Researcher: A tyrosine sits beside an arginine at the start of a strand in our target, a glycerol kinase from Bacteroidota. The target sequence is MKYVSTTALAKEREIDSKELFNEFKKKGWLIKKEGIWTLTKEGKIAGGNTKYNPRYGDYVVWPINLDINQKINKSDKINSSTIGKEFSISAQKINTILAELGWIEKSNVGGWNVTKFGSKNGGIELEAQNGSPYVIWDKSILKNRSFLDSINVATGNNYKENNLSSNEKYTDVDEYRQKYSADYRTQDGHRVRSRAEAMIDDYLYRNGIAHAYERRLPGIDEDVLSDFYILKGNVFIEFWGLEENEKYAARKKKKLEIYAREGFSLIELNDKDIQSIDDILPRKLKKYGINIS

The starting design, an 85-residue minibinder, is DDDDEDIEEFEKLVMSFFTDEEKDVMEDLLRDDDDDTLEDSVKKYMRVFRRSYRYLREEVEDERERREIRRAYRRAMRRLRRKLQ

This is the structural model for those sequences.
Amino acid sequence: MKYVSTTALAKEREIDSKELFNEFKKKGWLIKKEGIWTLTKEGKIAGGNTKYNPRYGDYVVWPINLDINQKINKSDKINSSTIGKEFSISAQKINTILAELGWIEKSNVGGWNVTKFGSKNGGIELEAQNGSPYVIWDKSILKNRSFLDSINVATGNNYKENNLSSNEKYTDVDEYRQKYSADYRTQDGHRVRSRAEAMIDDYLYRNGIAHAYERRLPGIDEDVLSDFYILKGNVFIEFWGLEENEKYAARKKKKLEIYAREGFSLIELNDKDIQSIDDILPRKLKKYGINIS
Amino acid sequence: DDDDEDIEEFEKLVMSFFTDEEKDVMEDLLRDDDDDTLEDSVKKYMRVFRRSYRYLREEVEDERERREIRRAYRRAMRRLRRKLQ
Repeated sequence: MKYVSTTALAKEREIDSKELFNEFKKKGWLIKKEGIWTLTKEGKIAGGNTKYNPRYGDYVVWPINLDINQKINKSDKINSSTIGKEFSISAQKINTILAELGWIEKSNVGGWNVTKFGSKNGGIELEAQNGSPYVIWDKSILKNRSFLDSINVATGNNYKENNLSSNEKYTDVDEYRQKYSADYRTQDGHRVRSRAEAMIDDYLYRNGIAHAYERRLPGIDEDVLSDFYILKGNVFIEFWGLEENEKYAARKKKKLEIYAREGFSLIELNDKDIQSIDDILPRKLKKYGINIS
Repeated sequence: DDDDEDIEEFEKLVMSFFTDEEKDVMEDLLRDDDDDTLEDSVKKYMRVFRRSYRYLREEVEDERERREIRRAYRRAMRRLRRKLQ
């Protein structure tokens, strides 16, 4: 996304720059604060951002394709408390789920920062009066497939983006999930699809390693799930059972080609590895900067 | 009239070192609002000019140009301070 100053945006749109500033002030996207044009929360929601350059400090920028006529409705943005109400779970648990997805991360000053991945999924980072960062979301998060997958794992429910529509459009992932139920409970409350996966999830949980179960591989055309994703090391985990190695070898090969093509970090585990998980998994995790004492 | 000349001289000098995009950012940073007091506007100019001078002092290698920049900066800042009195 290319970002430009307000004056550059005005020039691109053949609008008088003074008039564009007045319009953004009227919309509440810009205000003067101690003589300085400053981006408001509304302006940030509209798509504005603040950049820093040592030559002139902080300055406001906008996407070159900004819809300057858009109307911002604050009710279209929701926080973790509001999301939690939709699923009858706490805001704290919603934040845990979002962190496990890699969409937010804990701030050094308390609160939550949005990640690049969270921003791509509709997250907007704002600052509370006390300086603590927090994240609000486009209302579409309530129908986001990756988010709903994580909610379902955490709650044991079966929320879907079209909410039990009779004319459901199934993907390969949806068909997989219908065929293979998630009946194994883990210590962190996930529901997983095999005992091996439960052992992996329990290991990660017991060692304080934040992870997502069945995360969709990001930024690819294929609809593919990883078994696990670990935020700290930005690494995926795949478990290959005996049946996967023999009966479904073509699927395994295709999945490995995708991991290699995209340059994703991958830890592969088999049945033997699971039997010695306390020895094997920490060694593999160490390669990605994840240390188990 | 004379006050504005020194301020405009430094602004022009700074802009001569900027790309077109950087000039647009500078225009944004210096943009007045109808609700601005004289004090707010002057303090804004002083802050922006101070940062630009610091940048040029660090980036401009030619000593003759550095001296010219310093002289223009000092004149502009003197005029801006006068406007606050």

Modeller: That is target Tyr56, which binder Phe18, Glu22, Val25, Leu29 and Arg51 all touch. Every structure and effect on binding here is a computed estimate, and none has been measured.

Researcher: What does D33Q do, in the binder's loop?

Modeller: It is expected to reduce affinity. Asp33 forms a salt bridge with target Lys25. Neutral glutamine still rests against target Lys32 and Trp37 but loses Lys25, suggesting that the charge matters. The starting sequence remains the working design.

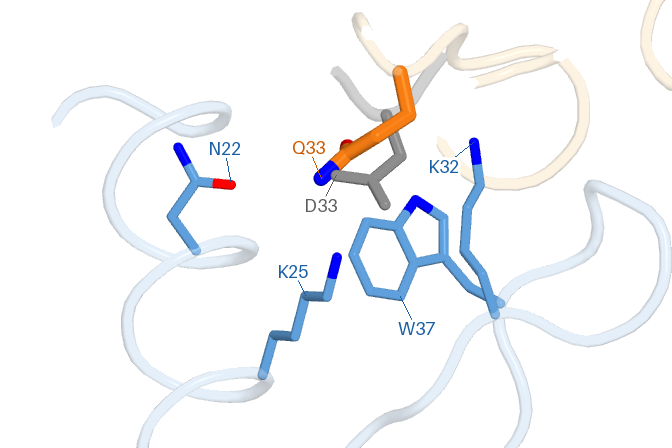
D33Q near target Lys25, Lys32 and Trp37, with the old side chain gray, the new one orange and target residues blue. Each close-up shows one of several predicted models, with close polar atoms joined by dashes; the discussion ignores those that don't recur across predictions.

Researcher: And F18Y with V25A?

Modeller: The pair is predicted to bind more tightly and becomes the working design. In a binder loop, Tyr18 keeps phenylalanine's contact with target Tyr56 and adds Arg55. In helix 2, Ala25 touches target Tyr56 and Tyr59 as valine does. Binder Glu22 also gains a hydrogen bond to target Asn53. Neither substitution can be credited separately.

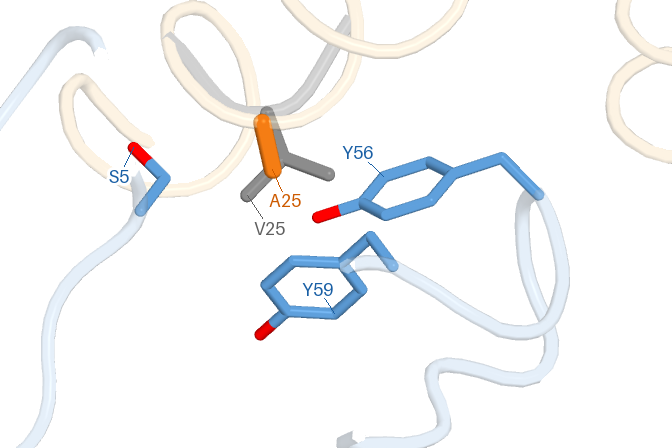
V25A beside target Tyr56 and Tyr59.

Researcher: What about E22Y, in helix 2?

Modeller: That is expected to be a much weaker binder, so it is dropped. Glutamate bonds to target Asn53, pairs with Arg55 and lies against Tyr56. Tyrosine gives up the Asn53 bond and the salt bridge, keeping contact with Arg55 and making a backbone hydrogen bond to Tyr56. Its bulky ring may fit poorly here.

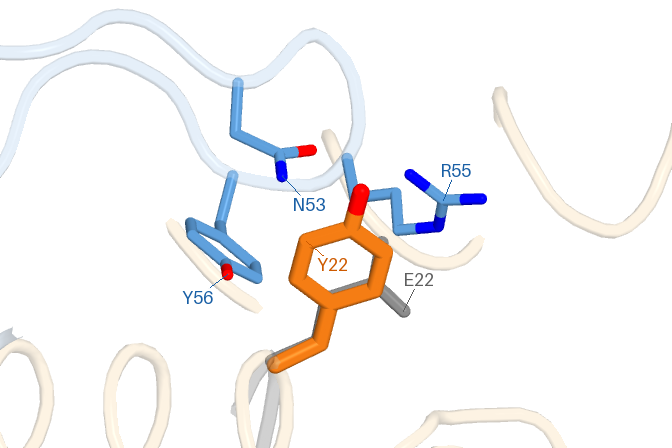
E22Y among target Asn53, Arg55 and Tyr56.

Researcher: How do L29F, R31E and D36E fare together?

Modeller: Predicted affinity is essentially unchanged, and the working design stays. Phe29 extends leucine's contacts from target Tyr56 and Tyr59 to Gly57 and Asp58. Glu31 loses arginine's hydrogen bond to target Thr7 but keeps those to Ser17, Lys32 and Trp37. Glu36 preserves the salt bridge to Lys32. Gains and losses may cancel.

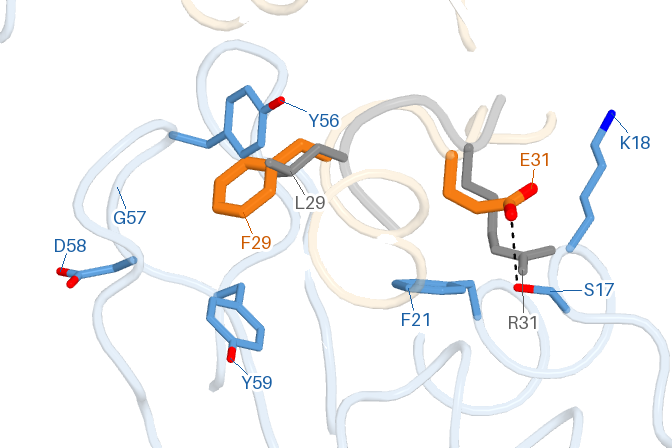
R31E and L29F near target Ser17, Phe21, Tyr56 and Tyr59, with the old binder laid onto the new pose.

Researcher: What happens with D33P?

Modeller: The calculation strongly disfavors it, and it is set aside. Aspartate's contacts with target Lys25, Lys32 and Trp37 vanish, the binder shifts, and its Arg31 loses contact with target Ser17 and a bond to Trp37. Proline removes the charge and restricts the backbone, which probably distorts the loop.

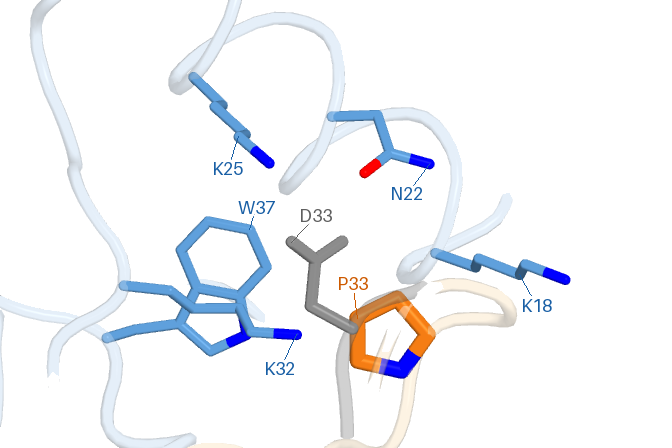
D33P near target Lys25, Lys32 and Trp37.

Researcher: Take E27Q, D36E and S52F.

Modeller: This trial is predicted to bind more weakly and is not kept. Position 27 only grazes the target either way, and Glu36 retains the salt bridge to target Lys32. In helix 3, Phe52 trades serine's hydrogen bonds with the target Arg55 backbone for contact with Tyr56. That trade is a plausible cause, though it is not isolated.

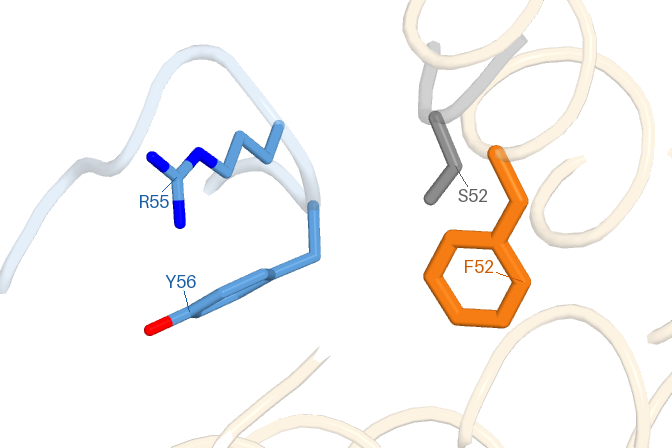
S52F beside target Arg55 and Tyr56.

Researcher: And D28M with R31W?

Modeller: They are expected to reduce affinity sharply, so neither carries forward. Asp28, in helix 2, hydrogen-bonds to the backbone of target Thr6 and Thr7 at the start of a helix, where a carboxylate typically suits the free amide groups. Arg31 bonds to target Thr7 and Ser17, and both binder residues touch Phe21. With these hydrophobic replacements, the binder cannot be placed reliably.

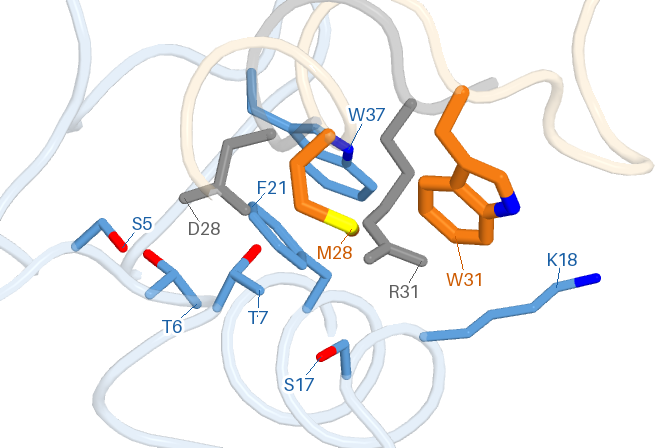
R31W and D28M near target Thr6, Thr7, Ser17 and Phe21.

Researcher: What of E22L with T37S?

Modeller: The result is expected to be a weaker binder, leaving the working design as it is. Loop position 37 has no persistent target contact either way. Leu22 touches target Arg55 and bonds to Tyr56 through its backbone, but its side chain cannot replace glutamate's polar interactions, the likelier source of the loss.

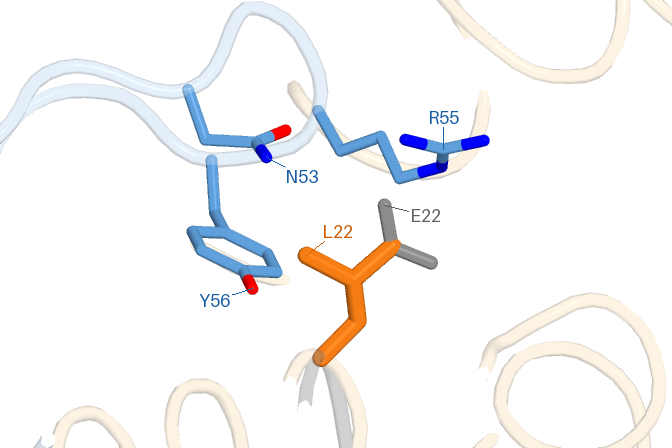
E22L among target Asn53, Arg55 and Tyr56.

Researcher: How about D33F with D40S?

Modeller: The calculation disfavors the pair, and it is discarded. Position 40, in helix 3, touches target Glu34 before and after. Phe33 lies against target Lys18, Phe21 and Trp37, but the Lys25 salt bridge is gone, as with glutamine and proline. Aromatic contact apparently does not compensate.

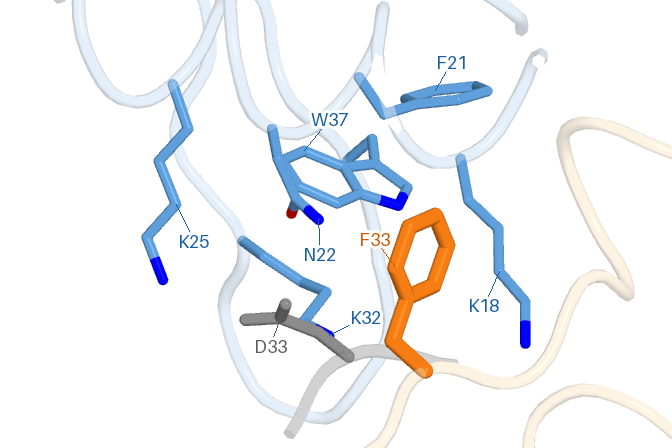
D33F near target Lys18, Phe21, Lys25 and Trp37.

Researcher: And D28M, R31Y and R51Q?

Modeller: These are predicted to bind far more weakly and are dropped. The Asp28 and Arg31 network is replaced, along with helix 3's Arg51, which lies against target Arg55, Tyr56 and Gly57. No reliable binding position emerges. D28M is common to both such trials, but each also puts an aromatic at position 31, so the cause stays unresolved.

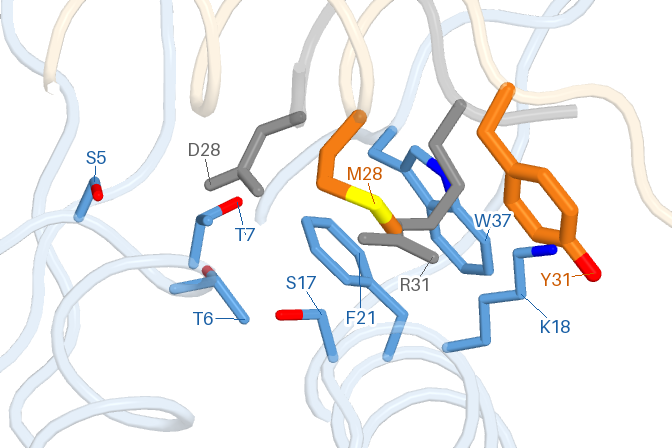
D28M and R31Y near target Thr6, Thr7, Ser17 and Phe21.

Researcher: What does E22H do?

Modeller: It is expected to enhance affinity and joins the working design. Histidine gives up glutamate's salt bridge and its bond to target Asn53, so neither is essential. It hydrogen-bonds to target Arg55 and stays against Tyr56, whereas tyrosine and leucine lose that packing. A compact polar ring may satisfy both neighbours.

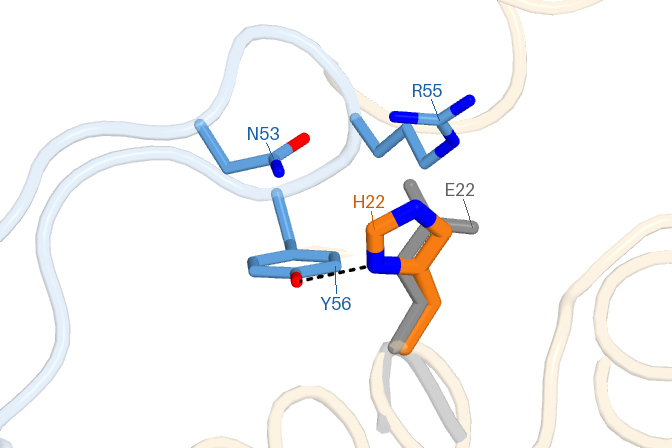
E22H among target Asn53, Arg55 and Tyr56.

Researcher: What about H22Y, L29H and R51K?

Modeller: That combination is expected to be a weaker binder and is not adopted. Tyr22 loses histidine's bond to target Arg55 and its contact with Tyr56, echoing E22Y. His29 bonds to the backbone of target Tyr56 and Asp58 but leaves Tyr59, while Lys51 touches Arg55 in place of Gly57. Any of the three could contribute.

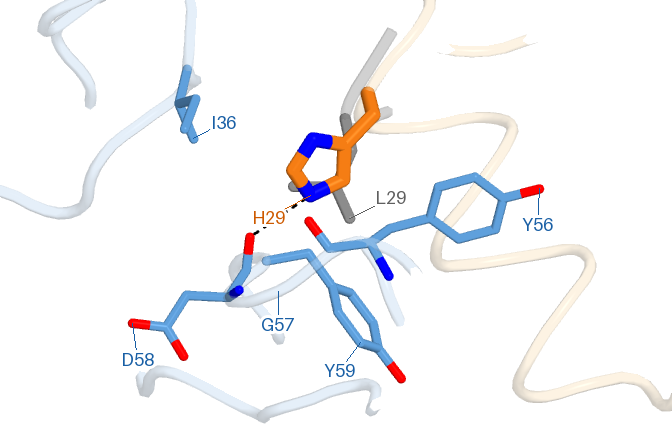
L29H near target Tyr56, Asp58 and Tyr59.

Researcher: And A25V, K44N and R51N?

Modeller: The calculation favors them, and all three enter the working design. Val25 returns, touching the same two target tyrosines as alanine. In helix 3, Asn44 replaces a lysine close to the like-charged target Lys32 and bonds to the backbone of Gly35. Asn51 loses arginine's contact with target Gly57 but bonds to the Tyr56 backbone. Less repulsion and new hydrogen bonds could explain the shared gain.

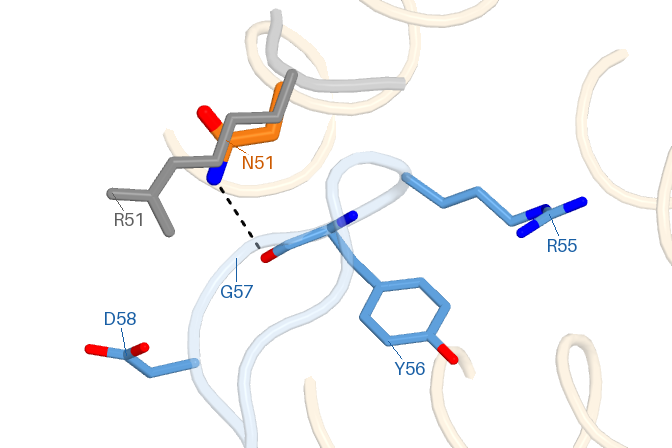
R51N near target Arg55, Tyr56 and Gly57.

Researcher: What does D32N do?

Modeller: Predicted affinity stays about level, so Asp32 remains. Either residue in this loop position merely brushes target Lys32 and Trp37, which may be why the charge matters little.

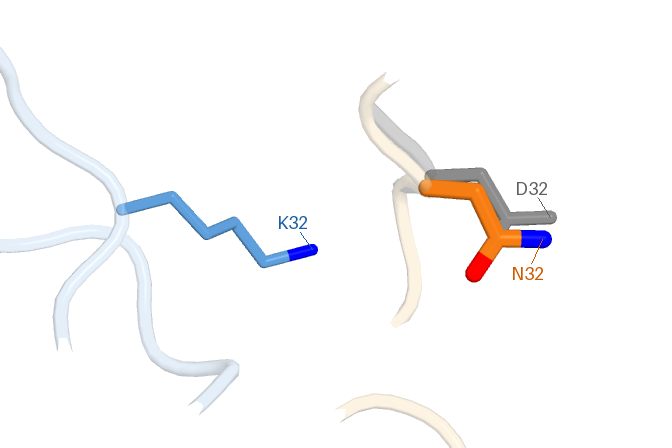
D32N beside target Lys32.

Researcher: Which design comes out best overall?

Modeller: The one carrying F18Y, E22H, K44N and R51N, which is predicted to bind far more tightly than the start, with a confidently modelled interface. Its sequence is DDDDEDIEEFEKLVMSFYTDEHKDVMEDLLRDDDDDTLEDSVKNYMRVFRNSYRYLREEVEDERERREIRRAYRRAMRRLRRKLQ

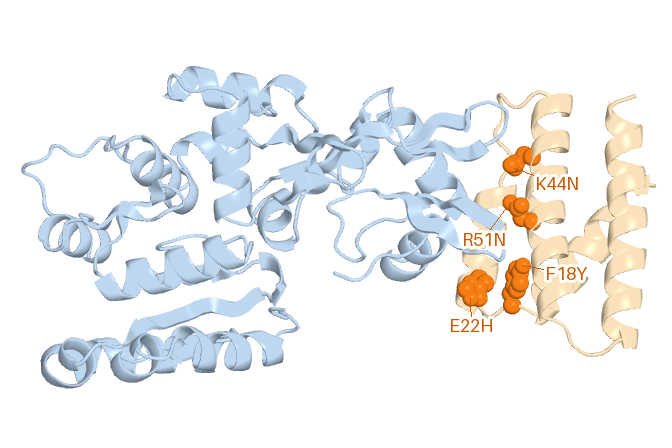
The final complex, with the target pale blue, the binder pale orange and side chains that differ from the start as orange spheres.

Researcher: So what does this target want from a binder?

Modeller: Around target Arg55, Tyr56 and Tyr59, the predictions favor a compact polar ring at binder position 22, hydrophobic side chains at 25 and 29, and hydrogen bonds to the target backbone from Tyr18, Asn51 and Ser52. Across the rest of the site, they favor keeping Asp28 against target Thr6 and Thr7, a polar residue at 31, and acids at 24, 33, 35 and 36 facing target Lys11, Lys25 and Lys32, with neutral Asn44 nearby. Several of these preferences rest on grouped substitutions or on contacts alone. The predictions argue against tyrosine or leucine at 22, losing the acid at 33, especially to proline, and making 28 and 31 hydrophobic together.